# Minibinder variants against Mesorhizobium flavin reductase

The target is flavin reductase from Mesorhizobium.

Target sequence: MTLIERVPLIETGVSLKAAMRHLAGAVSVVTAGVGDGRTGATVTTAHSLSVEPEVMVVSINLNSSTWAAINQHRHFCVNVLRADQMAIAERFAGRGGLKGSARYEGASWSALATGALALEDALAAVDCAVEDTIVRHSHALVLGSVRHVVSGEPGPALIYHHGAYGSS

Starting binder sequence: MTDQERVIELEKQIEEVMALIEAAKAAGDKKALRKYIRQARKLAKEAHKIADVDPGPGSPQDQVEALAEEMLQ

Predicted structure:
């Protein structure tokens, strides 16, 4: 009558980190802060939560200057990167020891509705006001109500997969 | 030495050790391979601490971890 499945559901000994190597991630830069307090971080954790209403979600490390700026200013911009914008991703990942506002150099930025800077040549820039935050362990899930969207010309996206950057 | 200068030096050292990892793999020298991977991990962790970055996907530390996983298989 009722049969119990005998197929193993979980293979023990495989870490989440190892498994997530298979998950290709679209690369974004989350920007936040104003003036000399501007900072930002490269992430693969940004995506839409809802399109009606328009809400973004991103996971941000609590120890980062980016979290501090988001929490202080209650804003952030998600900048979806093109395949040829790996240098920007590397700057916002701290390559060369760059911190804070120094990460913005070498590219063109504009303020949209919230004051967070949007990358002028991104695939898309999604400017958000913080709606809610959920702090768990080392990270915050930050929900952002969308205030303005810029969509650039179509083109290949920057992807991070198996520990390396690539193109969609 | 400024924080930025320290990170740049660490990045240079990581590149040098990654070349030694490749050479040790090609030579089949498993003892050297493990030693150099340990060194690269330590250097990358120090650089991330100084540079105020998340060690997750896209970071130099994550790239070193992915290489280590590949080379130790």
């Amino acid at each position: 009558m009722t049969l119990i499945e005998r197929v193993p559901l979980i293979e023990t000994g495989v870490s989440l980190k190892a498994a997530m190597r298979h998950l290709a991630g679209a690369v974004s830069v989350v920007t936040a802060g104003v003036g000399d307090g501007r900072t930002g971080a490269t992430v693969t954790t940004a995506h839409s939560l809802s399109v009606e209403p328009e809400v973004m979600v991103v996971s941000i490390n609590l120890n980062s200057s980016t979290w501090a700026a988001i929490n202080q200013h209650r804003h952030f911009c998600v900048n979806v990167l093109r395949a040829d914008q790996m240098a920007i991703a590397e700057r916002f990942a701290g390559r060369g020891g760059l911190k804070g506002s120094a990460r913005y150099e070498g590219a063109s930025w504009s303020a949209l509705a919230t004051g967070a800077l949007a990358l002028e040549d991104a695939l898309a820039a999604v400017d958000c006001a913080v709606e809610d935050t959920i702090v768990r362990h080392s990270h915050a899930l930050v929900l952002g109500s969308v205030r303005h969207v810029v969509s650039g010309e179509p083109g290949p996206a920057l992807i991070y997969h198996h520990g390396a950057y690539g193109s969609s | 030495m400024t924080d930025q200068e320290r990170v740049i030096e660490l990045e240079k050292q990581i590149e040098e050790v990654m070349a030694l990892i490749e050479a040790a793999k090609a030579a089949g020298d498993k003892k050297a391979l493990r030693k150099y991977i340990r060194q690269a991990r330590k250097l990358a962790k120090e650089a991330h601490k100084i540079a105020d970055v998340d060690p997750g996907p896209g970071s130099p530390q994550d790239q070193v971890e992915a290489l280590a996983e590949e080379m130790l298989q």

All structures and binding outcomes here are computational predictions, and none has been measured.

## The flanking helices and the binder loop

The first variant makes mutations E11L and D62N in the starting binder, the initial reference. In helix 1, Glu11 lies against target Arg95 and hydrogen-bonds to the target's Gly96 backbone. In helix 3, Asp62 forms a salt bridge with target Arg21, and both touches and hydrogen-bonds to target Tyr160. This binder should bind far less avidly than the reference and is dropped. No reliable bound pose emerges. Removing acids beside target arginines is a plausible cause, though neither mutation is isolated.

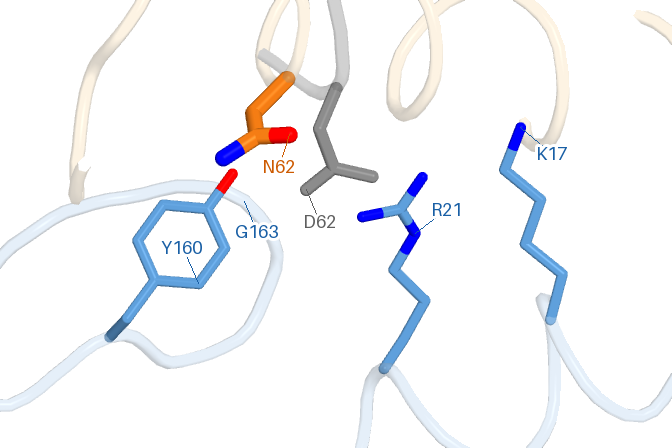
D62N laid onto the reference pose near target Lys17, Arg21, Tyr160 and Gly163, with the old side chain gray, the new one orange and target residues blue. Here and below, any dashes link polar atoms that lie close in one sampled model; a bond that most other predictions lack is treated as absent in the text.

V7L and A66L enlarge Val7 in helix 1, which rests on target Gly97, and Ala66 in helix 3, which rests on target Arg21. Predicted binding after the pair is sharply reduced, so the reference stands. The binder cannot be placed with confidence, perhaps because one or both sites lack room for leucine.

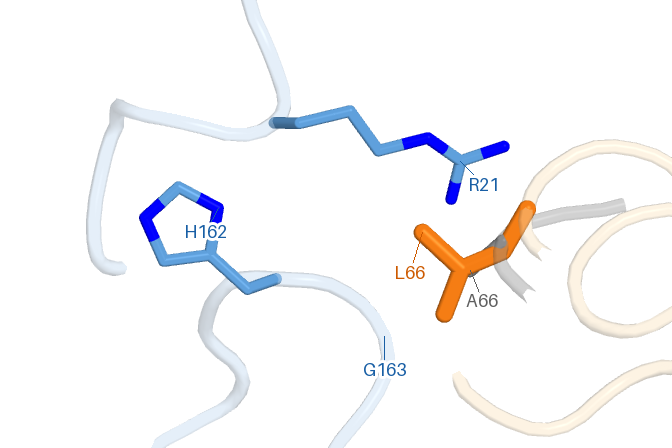
A66L beside target Arg21, His162 and Gly163.

D54E lengthens Asp54, a binder loop residue touching target Asn61. With this mutation, the modelled complex seems far more tightly bound, and the variant becomes the reference. Glu54 keeps that contact and also reaches target Asn63 and Ser64. Since the charge is unchanged, the gain probably comes from the extra methylene extending the side chain across this polar patch.

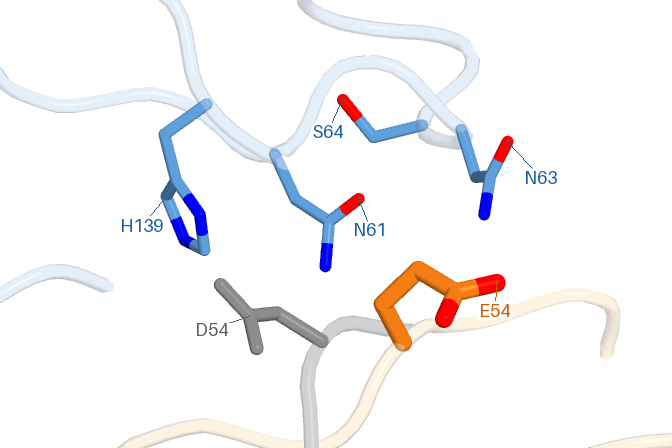
D54E with target Asn61, Asn63, Ser64 and His139.

E11Q neutralizes Glu11 beside target Arg95 and Gly96, while G58F replaces a loop glycine whose backbone hydrogen-bonds to target Arg95 and Tyr160. Computed for this pair: much weaker binding, and neither is kept. Gln11 preserves the old contacts, and Phe58 meets a broad target surface including Val27, Val43, Tyr160 and Tyr165. However, the pose shifts, the backbone bond to target Arg95 disappears, and binder Asp3 and Ile50 release target Lys99. Accommodating the ring may pull the binder off its other contacts.

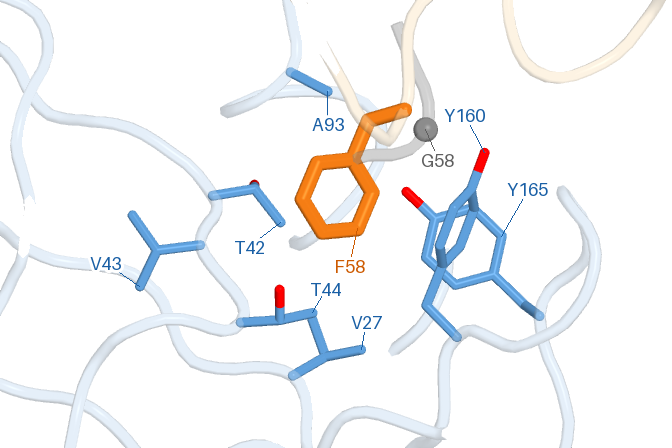
G58F among target Val27, Thr42, Val43, Thr44, Ala93, Tyr160 and Tyr165.

V7I, at the valine touching target Gly97, now accompanies G58F, at the glycine bonded to target Arg95 and Tyr160. This binder is expected to bind less avidly than the reference and is set aside. Ile7 keeps its contact and Phe58 covers the same surface as before, but the links to target Lys99 again break. That repeated loss points toward the shared phenylalanine and suggests that added local packing can cost interactions elsewhere.

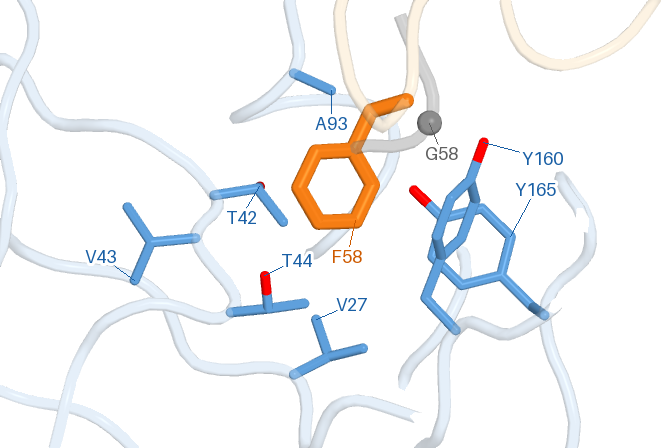
G58F with nearby target residues, including Val27, Val43, Tyr160 and Tyr165.

S59T changes loop residue Ser59, which grazes target Ala93 and Arg95, and E70R reverses the charge of Glu70 in helix 3, which has no stable partner. Predicted binding after these mutations is improved, and both carry forward. Thr59 settles against target Ala93, while Arg70 brushes target His162. Elsewhere, binder Val7 and Asp52 gain contacts as Gln4 and Ile50 lose some. Threonine's added methyl or arginine's reach could help, but their contributions cannot be separated.

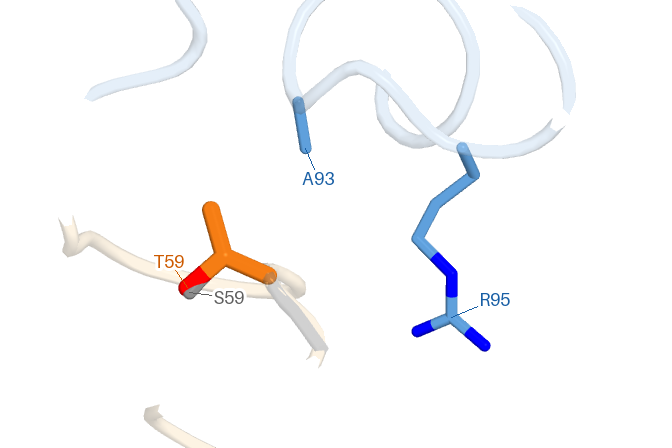
S59T beside target Ala93 and Arg95.

## Around the target's arginines and lysines

D52P alters loop residue Asp52, which touches target Lys99 and hydrogen-bonds through its backbone to target Arg103. E69K alters Glu69 in helix 3, salt-bridged to target Arg21. With both, the predicted complex seems more loosely bound, and the reference stays. Pro52 makes a backbone bond to target Lys99, but binder positions 51 and 52 lose target Arg103, and Lys69 finds no lasting contact. Proline may distort the loop, and the target's Arg21 may repel lysine.

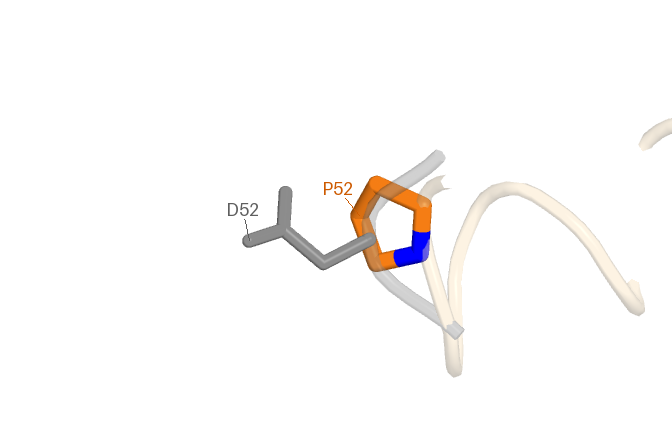
D52P with the old binder laid onto the new pose and no target residue close enough to draw.

E65P and A66L change neighbors in helix 3: Glu65 leans on target Lys17, and Ala66 only skims target Arg21, His162 and Gly163. The computed result is much weaker binding, so both are discarded. There is no dependable pose to inspect. Proline lacks the backbone hydrogen that helical bonding uses and may disrupt the helix, while leucine may again crowd the interface.

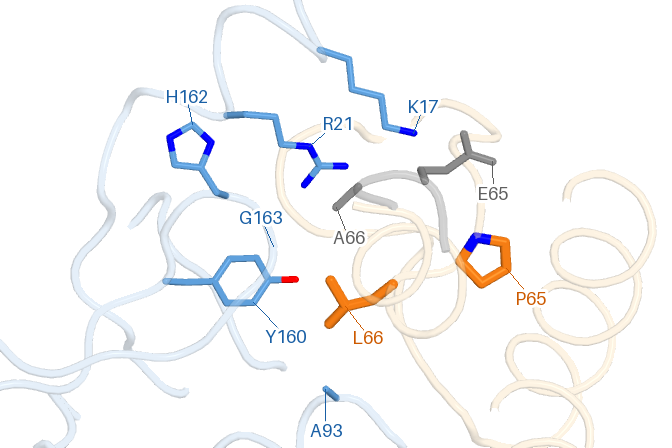
E65P and A66L laid onto the reference pose, near target Lys17, Arg21, His162 and Gly163.

E11K and Q63Y replace two partners of target Arg95. Glu11 now forms a salt bridge with it, besides bonding to target Gly96, and Gln63 in helix 3 hydrogen-bonds to it. This binder should bind far less avidly than the reference and is not retained. Its placement is unresolved. Lysine would put like charges together, and tyrosine may be too bulky to stand in for glutamine.

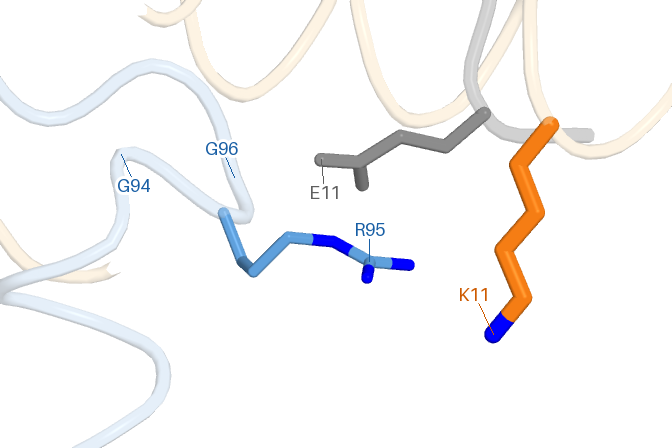
E11K laid onto the reference pose beside target Gly94, Arg95 and Gly96.

E11Q removes the charge of the same glutamate facing target Arg95 and Gly96, and I50E adds one at Ile50 in helix 2, which lightly touches target Lys99. Binding after this pair is predicted to be reduced, leaving the reference unchanged. Gln11 hydrogen-bonds to the target backbone at Gly94 and Gly96, and the Glu50 backbone bonds to target Lys99. Yet target Arg95 loses its salt bridge to position 11 and its contacts with binder Gly58 and Pro60. A new bridge from binder Glu15 apparently does not compensate.

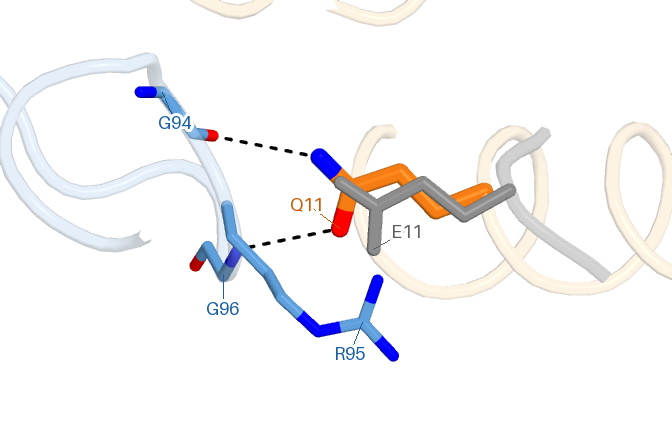
E11Q with target Gly94, Arg95 and Gly96.

## Helix 2 and the surrounding interface

V17A in helix 1 and H48L in helix 2 change residues with no persistent target contact. With these mutations, the modelled complex seems more tightly bound, and this variant becomes the reference. Ala17 still has no steady partner, and Leu48 just reaches target Ala93. The binder's Gly58 backbone gains a hydrogen bond to target Tyr165, while its Ile8 and Pro57 lose some packing. These contacts do not clearly explain the gain.

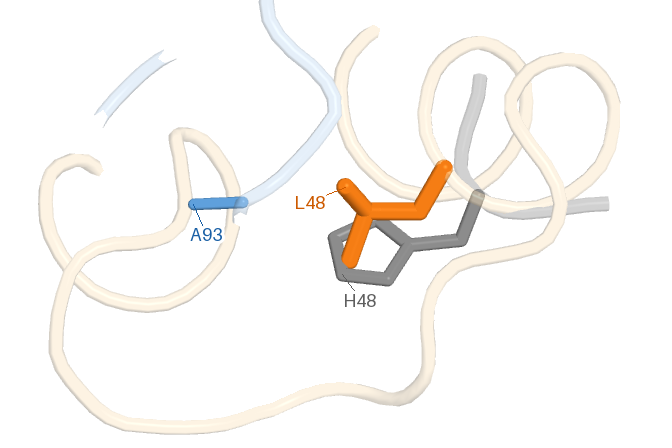
H48L near target Ala93.

I50E and D52Q change Ile50, whose backbone now bonds to target Lys99, and Asp52, which touches that lysine and makes a backbone bond to target Arg103. Computed for this variant: weaker binding, so it is dropped. Both new residues keep their contacts with the lysine, but Gln52 lacks the bond to the arginine. Aspartate may help position the loop beside these basic residues in a way that an acid at position 50 cannot.

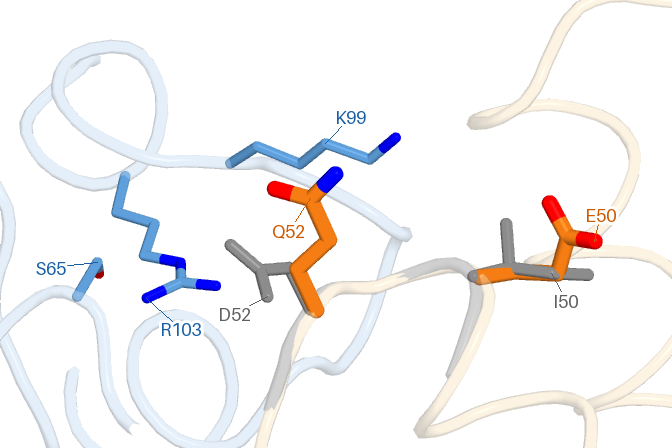
D52Q and I50E with target Ser65, Lys99 and Arg103.

A66N and R70E alter helix 3, where Ala66 rests on target Arg21 and Arg70 now hydrogen-bonds to the target's His162 backbone. This binder should bind less avidly than the reference, which is retained. Asn66 adds hydrogen bonds to target Arg21 and Gly163, but Glu70 makes no stable contact, and binder Gly58 loses target Tyr165. The new bonds may not repay those losses or the cost of burying a polar amide.

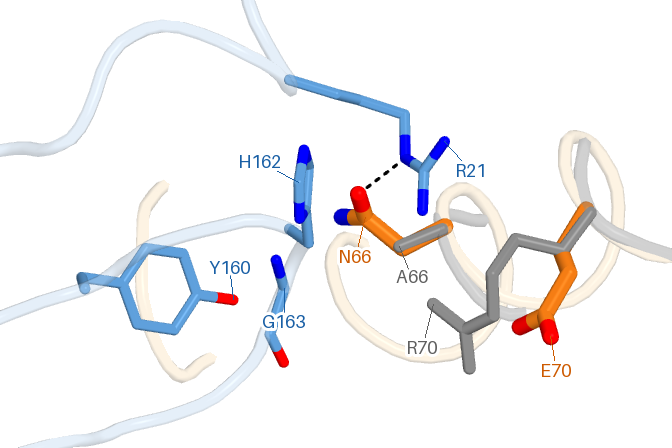
A66N and R70E near target Arg21, Tyr160, His162 and Gly163.

V53L enlarges loop residue Val53, which sits against target Ala93 and Gly94. Predicted binding after this single mutation is greatly reduced, and valine stays. Leu53 touches the same residues, but binder Ala51 loses target Gly94, and binder Asp52 loses target Lys99 and Arg103. Although binder Ile8 and Pro57 regain packing, the longer side chain probably pushes its neighbors away from the target.

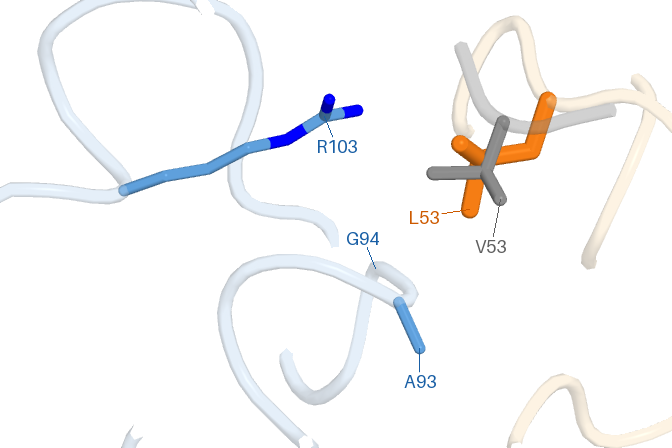
V53L with target Ala93, Gly94 and Arg103.

Q4L changes Gln4 in helix 1, which skims target Gly96, Gly97 and Leu98. A51Q changes Ala51 in helix 2, which touches target Gly94 and bonds through its backbone to target Arg103. With both, the predicted complex seems far more loosely bound, and neither is adopted. Leu4 rests on target Gly97, and Gln51 hydrogen-bonds to the target's Gly94 backbone but loses its Arg103. Binder Val53 and Glu54 also lose contacts, suggesting that bulk at position 51 displaces the loop.

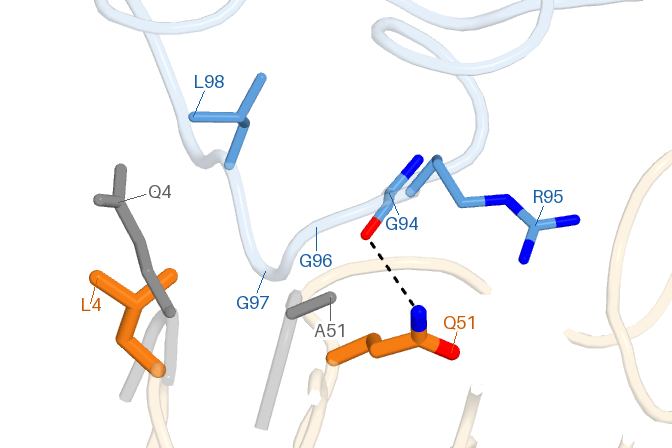
A51Q and Q4L along target Gly94, Arg95, Gly96, Gly97 and Leu98.

## The whole interface

The best design carries V17A, H48L, D54E, S59T and E70R. It has a confidently modelled interface and is predicted to bind far better than the start.

Final binder sequence: MTDQERVIELEKQIEEAMALIEAAKAAGDKKALRKYIRQARKLAKEALKIADVEPGPGTPQDQVEALAERMLQ

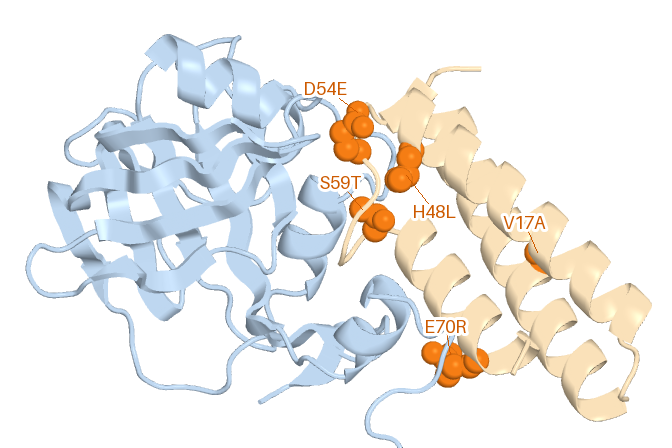
The final complex, with the target pale blue, the binder pale orange and side chains that differ from the start as orange spheres.

The predictions favor a closely fitted binder loop. Glutamate at position 54, reaching target Asn61, Asn63 and Ser64, is the only individually isolated gain. Compact Ala51 and Val53, together with Asp52, appear to preserve backbone bonds to target Arg103, while Pro57 and Gly58 meet target Tyr160.

Around this loop, the favored binder sets acids against the target's basic residues: its Asp3, Glu11 and Asp62/Glu69 face target Lys99, Arg95 and Arg21, respectively. It keeps the small nonpolar Val7 and Ala66. Thr59 with Arg70, and Ala17 with Leu48, are supported only as pairs.

The predictions most directly disfavor leucine at binder position 53. Less certainly, because the mutations come in pairs, they argue against extra bulk at 51, 58 and 66, proline at 52 or 65, and neutralizing or reversing the interface acids.